Reading a nanobody's interface with an Fe-S oxidoreductase

The target is a protein annotated as an Fe-S oxidoreductase, or possibly one domain of it. The site is made almost entirely of loops, and the binder is a nanobody of 113 residues.

Target sequence: MPPINFKKFKAEFEQKRQSYRSYITKLENNIPRGIDNITAETDKEVWKEIDCLSCANCCKKMTPTFTSQDIKRIASHLRVSPKAFKEKWLKQEKGETDWVNVSQPCQFLDLKTNMCTIYEVRPADCAGFPHLAKKKAVDYLHIHKQNIEYCPATLKFVELLKERVKV

Starting nanobody sequence: DVQLVESGGGLVQPGGSLRLSCAASESFLDANYVAWYRQGPGEQRELVAVIFRSGKTRYADSVKGRFTISRDNAKNMVYLLMSNLRPEDTAVYYCNRGSNTPWGQGTQVTVSS

The two are predicted to dock like this:
């Protein structure tokens, strides 16, 4: 699987952004019967062309949240206390309850290898992204509309969905 | 700096097999992962296989079912067993464990048609 060409991805997004976002909006207003099966099949096709393990663009461009359960699991994996983990690797903005990465790109992304150094225990927010094969696909269409900017898999998903479901 | 040394490459006929070895100056036991990459002529380096600290593995789709990554903790070695080799597998193969580890020189695999 060749690496993703991010210059090409960005250019494709800019070219298609209005069309694809308008399509999803129309789809949200008139959900066809059987959409969940169609999105499940479309999801399978996306992963024939895109490998998130090798992509890492969300690690470069986004800041996932870390739950208390994530923090405990990751700290145990790294063999440090949850307190030490938070102090070294995370930040919490004043007035916010969520813990997030101290930096962008994510401090756990190894830029030389393009690998997440905590991939096995990564936050639930990372593990579920980009949520293409969820039951009740309608609940995630708004997320897909936004994520075409950052996620090659989501952009491909919308492209294929547009070919399969006319609005 | 941890140094990685790849070995086991060579010239092989299509359908043949090779086992690549990854040796490190420090233990792999505390590495969160060890991965194999390859770079063909004029191509970008691509992920081939990874073994995580848990022992779980992941493979690029192009090699799934043909390649096996494994770890021998007693010898502090990581291996890539390549079977049913194809001309498109021709590349320099590299291993890496992350954590600011420099790339090694790699080991050349050539599959002649």
């Amino acid at each position: 699987m060749p690496p993703i060409n991010f210059k090409k991805f960005k250019a494709e997004f800019e070219q298609k952004r209005q069309s694809y976002r308008s399509y999803i909006t129309k789809l949200e207003n008139n959900i066809p019967r059987g959409i969940d099966n169609i999105t499940a099949e479309t999801d399978k096709e996306v992963w024939k062309e895109i490998d998130c393990l090798s992509c890492a663009n969300c690690c470069k461009k986004m800041t996932p949240t870390f739950t208390s359960q994530d923090i405990k699991r990751i700290a145990s994996h790294l063999r440090v206390s949850p307190k030490a983990f938070k102090e070294k690797w995370l930040k919490q903005e004043k007035g916010e309850t969520d813990w997030v990465n101290v930096s962008q790109p994510c401090q756990f992304l190894d830029l030389k290898t393009n690998m997440c150094t905590i991939y096995e225990v990564r936050p639930a927010d990372c593990a579920g992204f980009p949520h293409l094969a969820k039951k009740k696909a309608v609940d995630y269409l708004h997320i897909h509309k936004q994520n075409i900017e950052y996620c090659p898999a989501t952009l491909k998903f919308v492209e294929l969905l547009k070919e399969r479901v006319k609005v | 700096d941890v140094q990685l040394v790849e070995s086991g490459g060579g010239l092989v006929q299509p359908g043949g097999s090779l086992r690549l070895s990854c040796a490190a100056s420090e233990s792999f036991l505390d590495a969160n992962y060890v991965a194999w990459y390859r770079q063909g002529p004029g191509e970008q380096r691509e992920l081939v296989a990874v073994i995580f600290r848990s022992g779980k593995t992941r493979y690029a789709d192009s090699v799934k079912g043909r390649f096996t990554i494994s770890r021998d903790n007693a010898k502090n070695m990581v291996y890539l067993l390549m079977s049913n080799l194809r001309p498109e597998d021709t590349a320099v193969y590299y291993c890496n464990r992350g954590s600011n580890t420099p790339w090694g020189q790699g080991t050349q695999v050539t599959v002649s048609s």

Numbering runs sequentially along each chain, without an antibody numbering scheme. The site centers on the target's stretch from Asp110 to Glu120, with Asp51, Leu53 and the N-terminus alongside. All structures and outcomes here are computed predictions, not measurements, and real binding may differ. Substitutions are always in the nanobody, and each candidate is built from and compared with the current lead, initially the starting design.

What happens with Asn32Pro in CDR1 and Ser99Tyr in CDR3? The calculation favors the pair, which becomes the current lead. Pro32 gives up the asparagine's hydrogen bonds to target His77 and Thr117 but still rests against Thr117. Tyr99 keeps a backbone hydrogen bond to target Asp110 and adds its ring against Thr117. Closer packing around that threonine may help, though neither substitution can be credited alone.

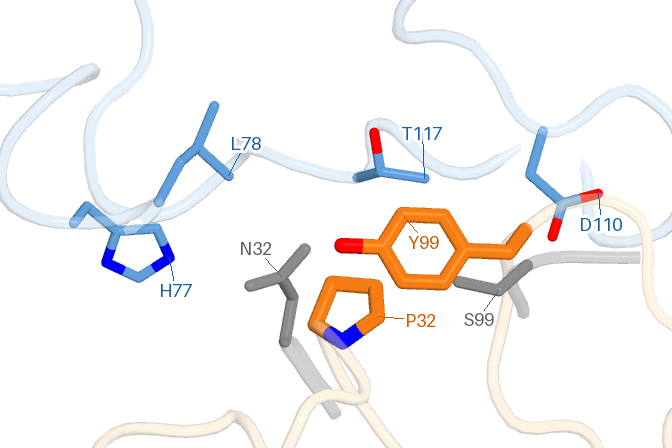
Asn32Pro and Ser99Tyr near target His77, Asp110 and Thr117, with old side chains gray, new ones orange and target residues blue. Dashes in these pictures mark polar contacts in a single prediction; only those that persist from model to model count as bonds in the text.

How does Asp30Ser in CDR1 fare together with Tyr99Leu? This candidate scores below the current lead. Ser30 loses the salt bridge to target Arg79, while Leu99 leaves Thr117 and only grazes Asp110. Either loss could be responsible.

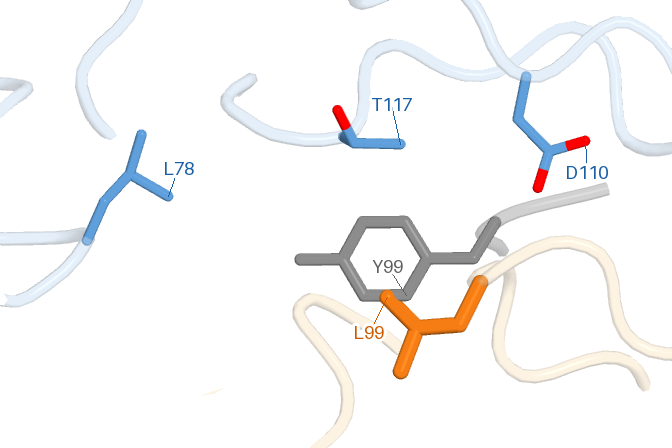
Tyr99Leu beside target Leu78, Asp110 and Thr117.

What does Arg53Lys do in CDR2? It scores about level, and the current lead stays. The arginine donates a hydrogen bond to the backbone of target His77 but sits near the similarly charged Arg79. Lysine has neither interaction, so loss and relief may cancel, or this edge may matter little.

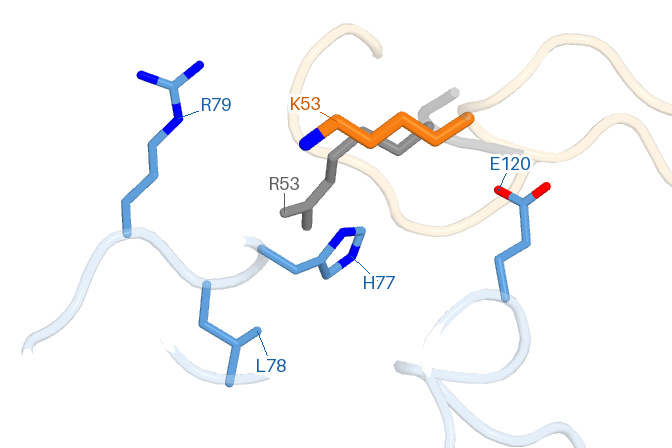
Arg53Lys near target His77, Arg79 and Glu120.

And Gly98Pro in CDR3? It scores above the current lead and is carried forward. Glycine hardly reaches target Asp110, whereas proline packs against both Asp110 and Thr117. Its ring plausibly fills space and stiffens the loop. The binder's Tyr33 also gains a hydrogen bond to the backbone of target Met115, while the Asp30 salt bridge proves dispensable.

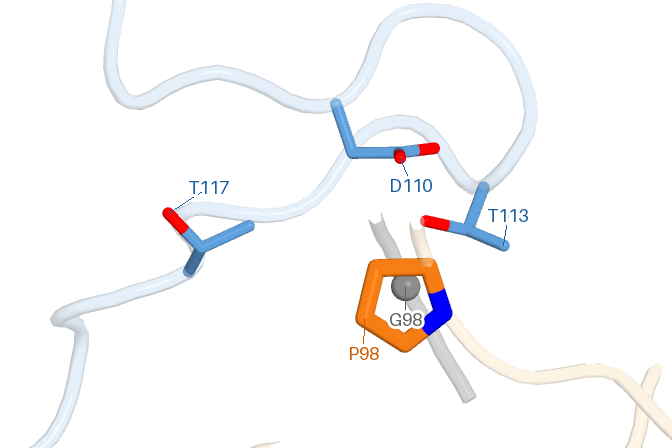
Gly98Pro with target Asp110, Thr113 and Thr117.

What comes of Tyr33Met in CDR1? The calculation disfavors it. Tyrosine packs against target Thr113 and Met115 and hydrogen bonds to Thr113 and the Met115 backbone. Methionine retains only the Met115 packing, probably because it offers neither a broad ring nor a hydroxyl.

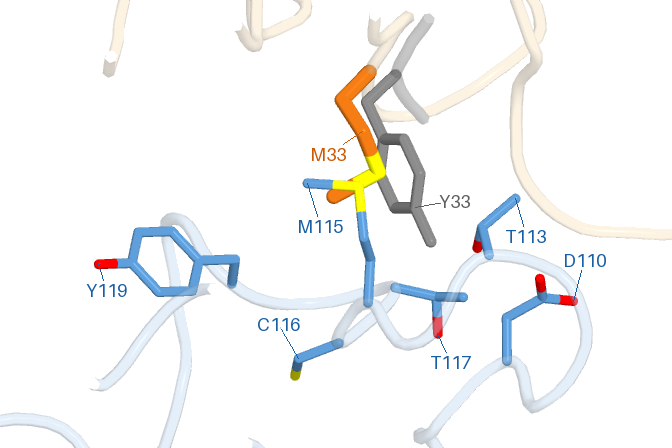
Tyr33Met among target Thr113, Met115 and Thr117.

How does Phe52Trp in CDR2 compare? The two come out about even, so phenylalanine stays. Tryptophan still lies against target Tyr119 and Glu120, though it loses contact with Met115. The position seems to accept either aromatic ring, with no reward for extra bulk.

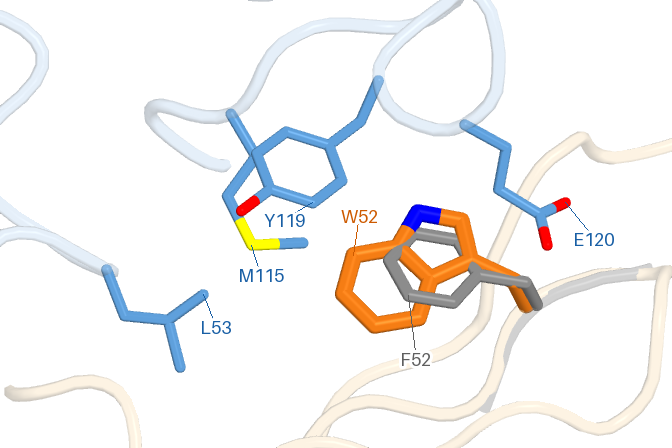
Phe52Trp beside target Met115, Tyr119 and Glu120.

What about Tyr33Leu? It scores far below the current lead. The model can no longer place the nanobody reliably, so there are no new contacts to read. A branched hydrocarbon apparently cannot replace tyrosine's mix of packing and hydrogen bonding at target Thr113 and Met115.

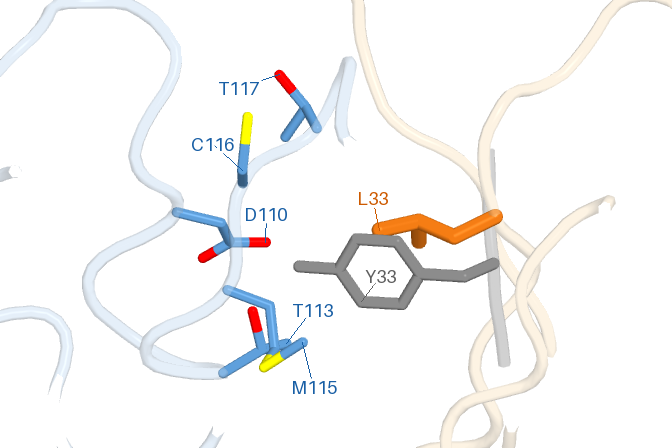
Tyr33Leu near target Thr113, Met115 and Thr117.

Where do Pro32Leu in CDR1 and Arg97Ile in CDR3 take the design? The pair is strongly disfavored. Locally little looks amiss: Leu32 keeps target Thr117 and adds Leu78, and Ile97 preserves a backbone hydrogen bond to Lys112. However, the binder's Tyr33 loses its Thr113 packing and its bond to the Met115 backbone, and framework Tyr37 loses its bond to the Thr113 backbone. Either substitution may have unsettled the center of the interface.

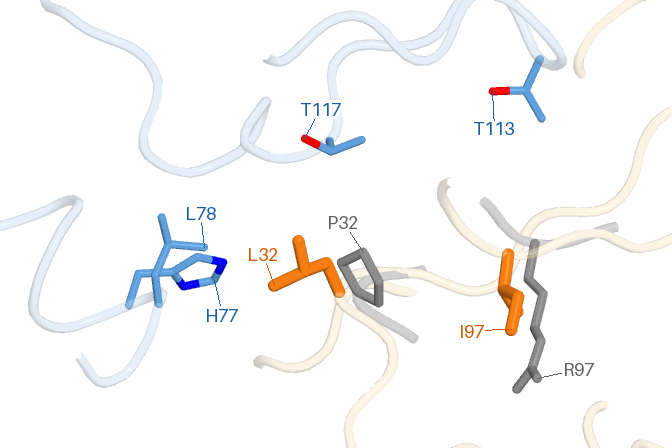
Pro32Leu and Arg97Ile with target Leu78, Thr113 and Thr117.

What is the effect of Pro98Gly with Tyr99Asn? Together they score below the current lead. Both positions lose their packing on target Thr117, and Asn99 keeps the backbone hydrogen bond to Asp110 but not the one Tyr99 now makes to Lys112. This fits the earlier preference for proline, although the asparagine's share cannot be separated.

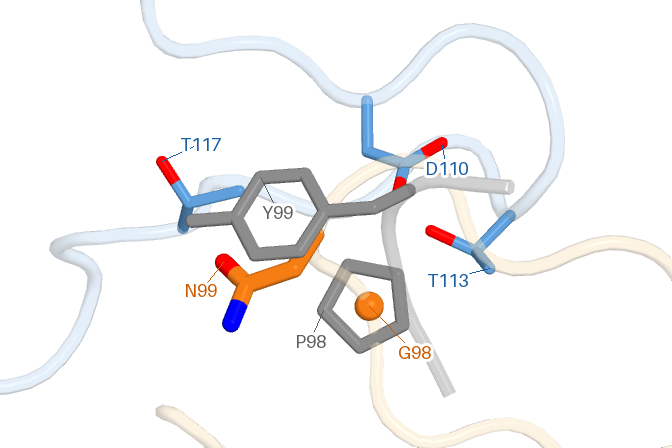
Pro98Gly and Tyr99Asn near target Asp110, Thr113 and Thr117.

How does Arg58Leu in CDR2 turn out? The calculation favors it, making this candidate the current lead. Arginine packs against target Leu53 and hydrogen bonds to Tyr119, but brings its positive charge close to Arg122. Leucine packs against both Leu53 and Tyr119. A compact nonpolar side chain likely suits this hydrophobic patch while removing the repulsion.

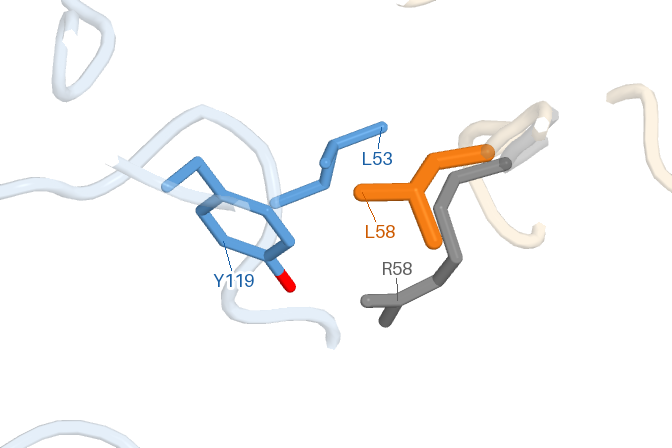
Arg58Leu beside target Leu53 and Tyr119.

What does Tyr33Arg bring? It falls far below the current lead, and no dependable pose emerges. Arginine can donate hydrogen bonds, but its flexible, charged side chain presumably fits poorly where tyrosine's ring meets target Thr113 and Met115.

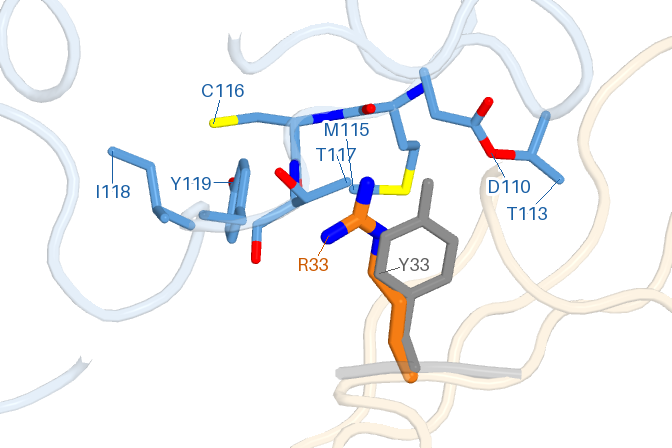
Tyr33Arg, overlaid on the earlier design's pose, near target Thr113, Met115 and Thr117.

How do Asn96Asp and Arg97Tyr in CDR3 perform together? The calculation disfavors them heavily. Asn96 hydrogen bonds to target Lys112 and packs against Thr113; aspartate gains a salt bridge to Lys112 but sits near the negative Asp110. Tyr97 loses the backbone bond to Lys112, and the binder's Tyr33 loses its hydrogen bonds. The blame cannot be divided, but a new salt bridge is evidently no guarantee of improvement.

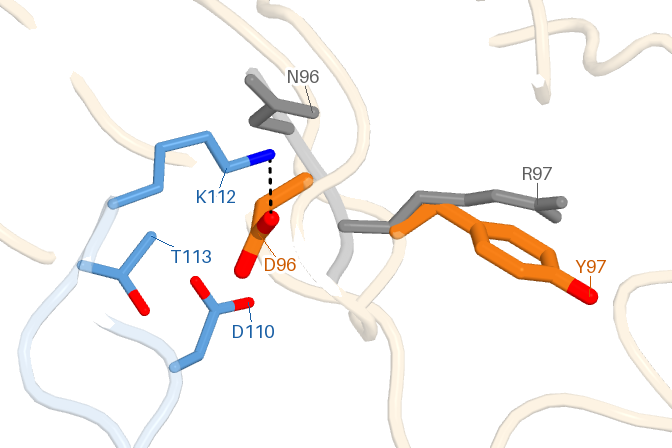
Asn96Asp and Arg97Tyr with target Asp110, Lys112 and Thr113.

What happens with Tyr99His alone? This candidate scores far below the current lead. The backbone hydrogen bonds to target Asp110 and Lys112 survive, but the smaller, more polar ring no longer packs against Thr117. That points to the tyrosine side chain itself, although the contacts do not fully explain so large a drop.

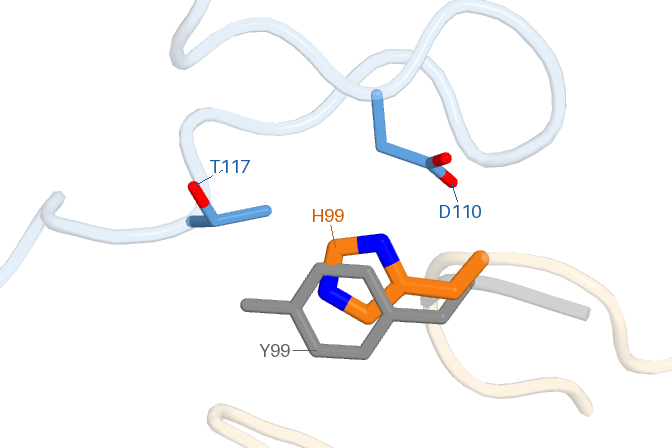
Tyr99His beside target Asp110 and Thr117.

And Phe52Ser? It is strongly disfavored, and the nanobody's placement becomes uncertain. Serine is too small to cover target Met115, Tyr119 and Glu120 as phenylalanine does. Since tryptophan is tolerated, a large ring appears to be what counts.

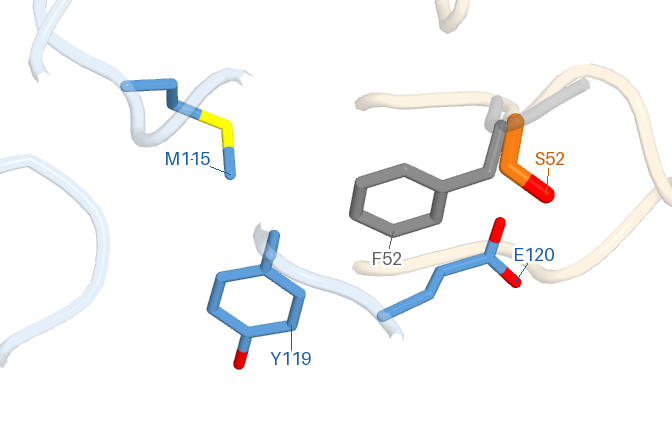
Phe52Ser, overlaid on the earlier design's pose, with target Met115, Tyr119 and Glu120.

How does Tyr33Met fare now that the current lead carries Leu58? It scores far below, this time without a trustworthy pose. Methionine again cannot supply tyrosine's hydrogen bonds to target Thr113 and Met115, but the contacts do not show why the penalty is steeper here.

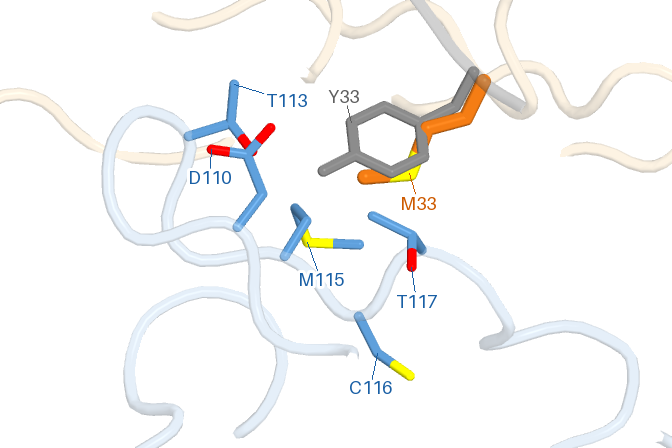
Tyr33Met in the Leu58 design, near target Thr113, Met115 and Thr117.

What about Tyr33Ser? The calculation strongly disfavors it and settles on no reliable arrangement. Serine keeps a hydroxyl but holds it close to the backbone. Tyrosine's ring probably matters both for packing and for carrying that group out to the target.

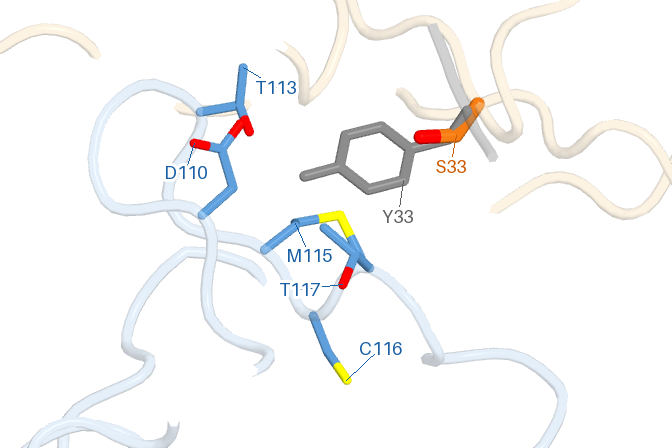
Tyr33Ser, overlaid on the earlier design's pose, near target Thr113, Met115 and Thr117.

Where does Leu58Tyr land? It scores below the current lead. Tyrosine keeps target Leu53 and gains a hydrogen bond to Asp51, but loses the Tyr119 packing, and the binder's framework Asp61 loses its contacts with Asp51. Like arginine, it may fit this patch less snugly than leucine.

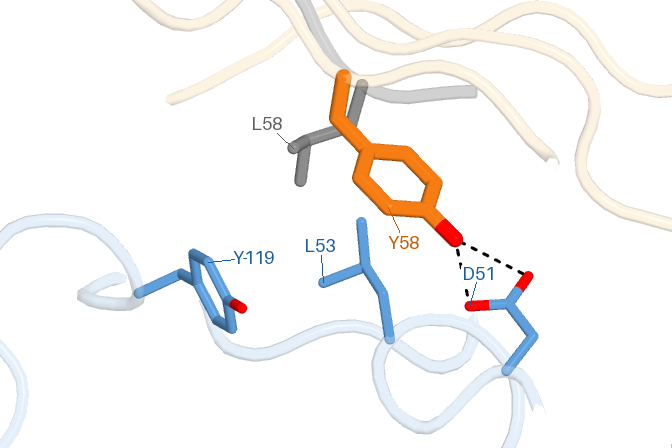
Leu58Tyr with target Asp51, Leu53 and Tyr119.

What results from Lys56Glu in CDR2 with Thr101Asp in CDR3? The pair is strongly disfavored. Position 56 still only brushes target Glu120, and position 101 keeps its backbone bond to Lys112. Elsewhere, framework Leu47 leaves target Met115 and Asp61 loosens from Asp51. Added negative charge near an acidic site may be the cause, but the contacts leave this unresolved.

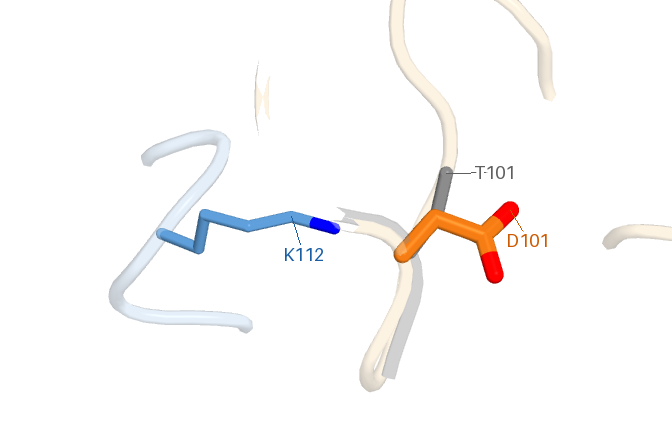
Thr101Asp beside target Lys112.

The best design overall carries Asn32Pro, Arg58Leu, Gly98Pro and Ser99Tyr. It scores far above the start, and its interface is predicted with confidence.

Its sequence is: DVQLVESGGGLVQPGGSLRLSCAASESFLDAPYVAWYRQGPGEQRELVAVIFRSGKTLYADSVKGRFTISRDNAKNMVYLLMSNLRPEDTAVYYCNRPYNTPWGQGTQVTVSS

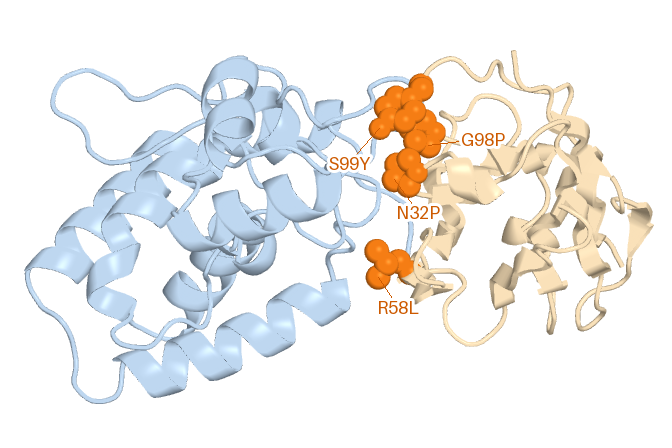
The final complex, with the target pale blue, the binder pale orange and side chains that differ from the start as orange spheres.

For this target, the predictions favor tyrosine at binder position 33, packing and hydrogen bonding at target Thr113 and Met115, and a large aromatic ring at 52 against target Tyr119 and Glu120. They favor proline at 98 and tyrosine at 99 around target Thr117, with the CDR3 backbone bonded to Asp110 and Lys112, and leucine at 58 against target Leu53 and Tyr119. Pro32 belongs to the best design but is never tested alone, while position 53 accepts arginine or lysine.

The predictions argue against replacing Tyr33, shrinking the side chains at 52 or 99, or putting a long polar residue at 58. Paired substitutions that add acidic residues or replace Arg97 also fare badly, though their individual effects are unknown. A new salt bridge or hydrogen bond is not expected to make up for disturbed packing on the target's loop from Thr113 to Tyr119.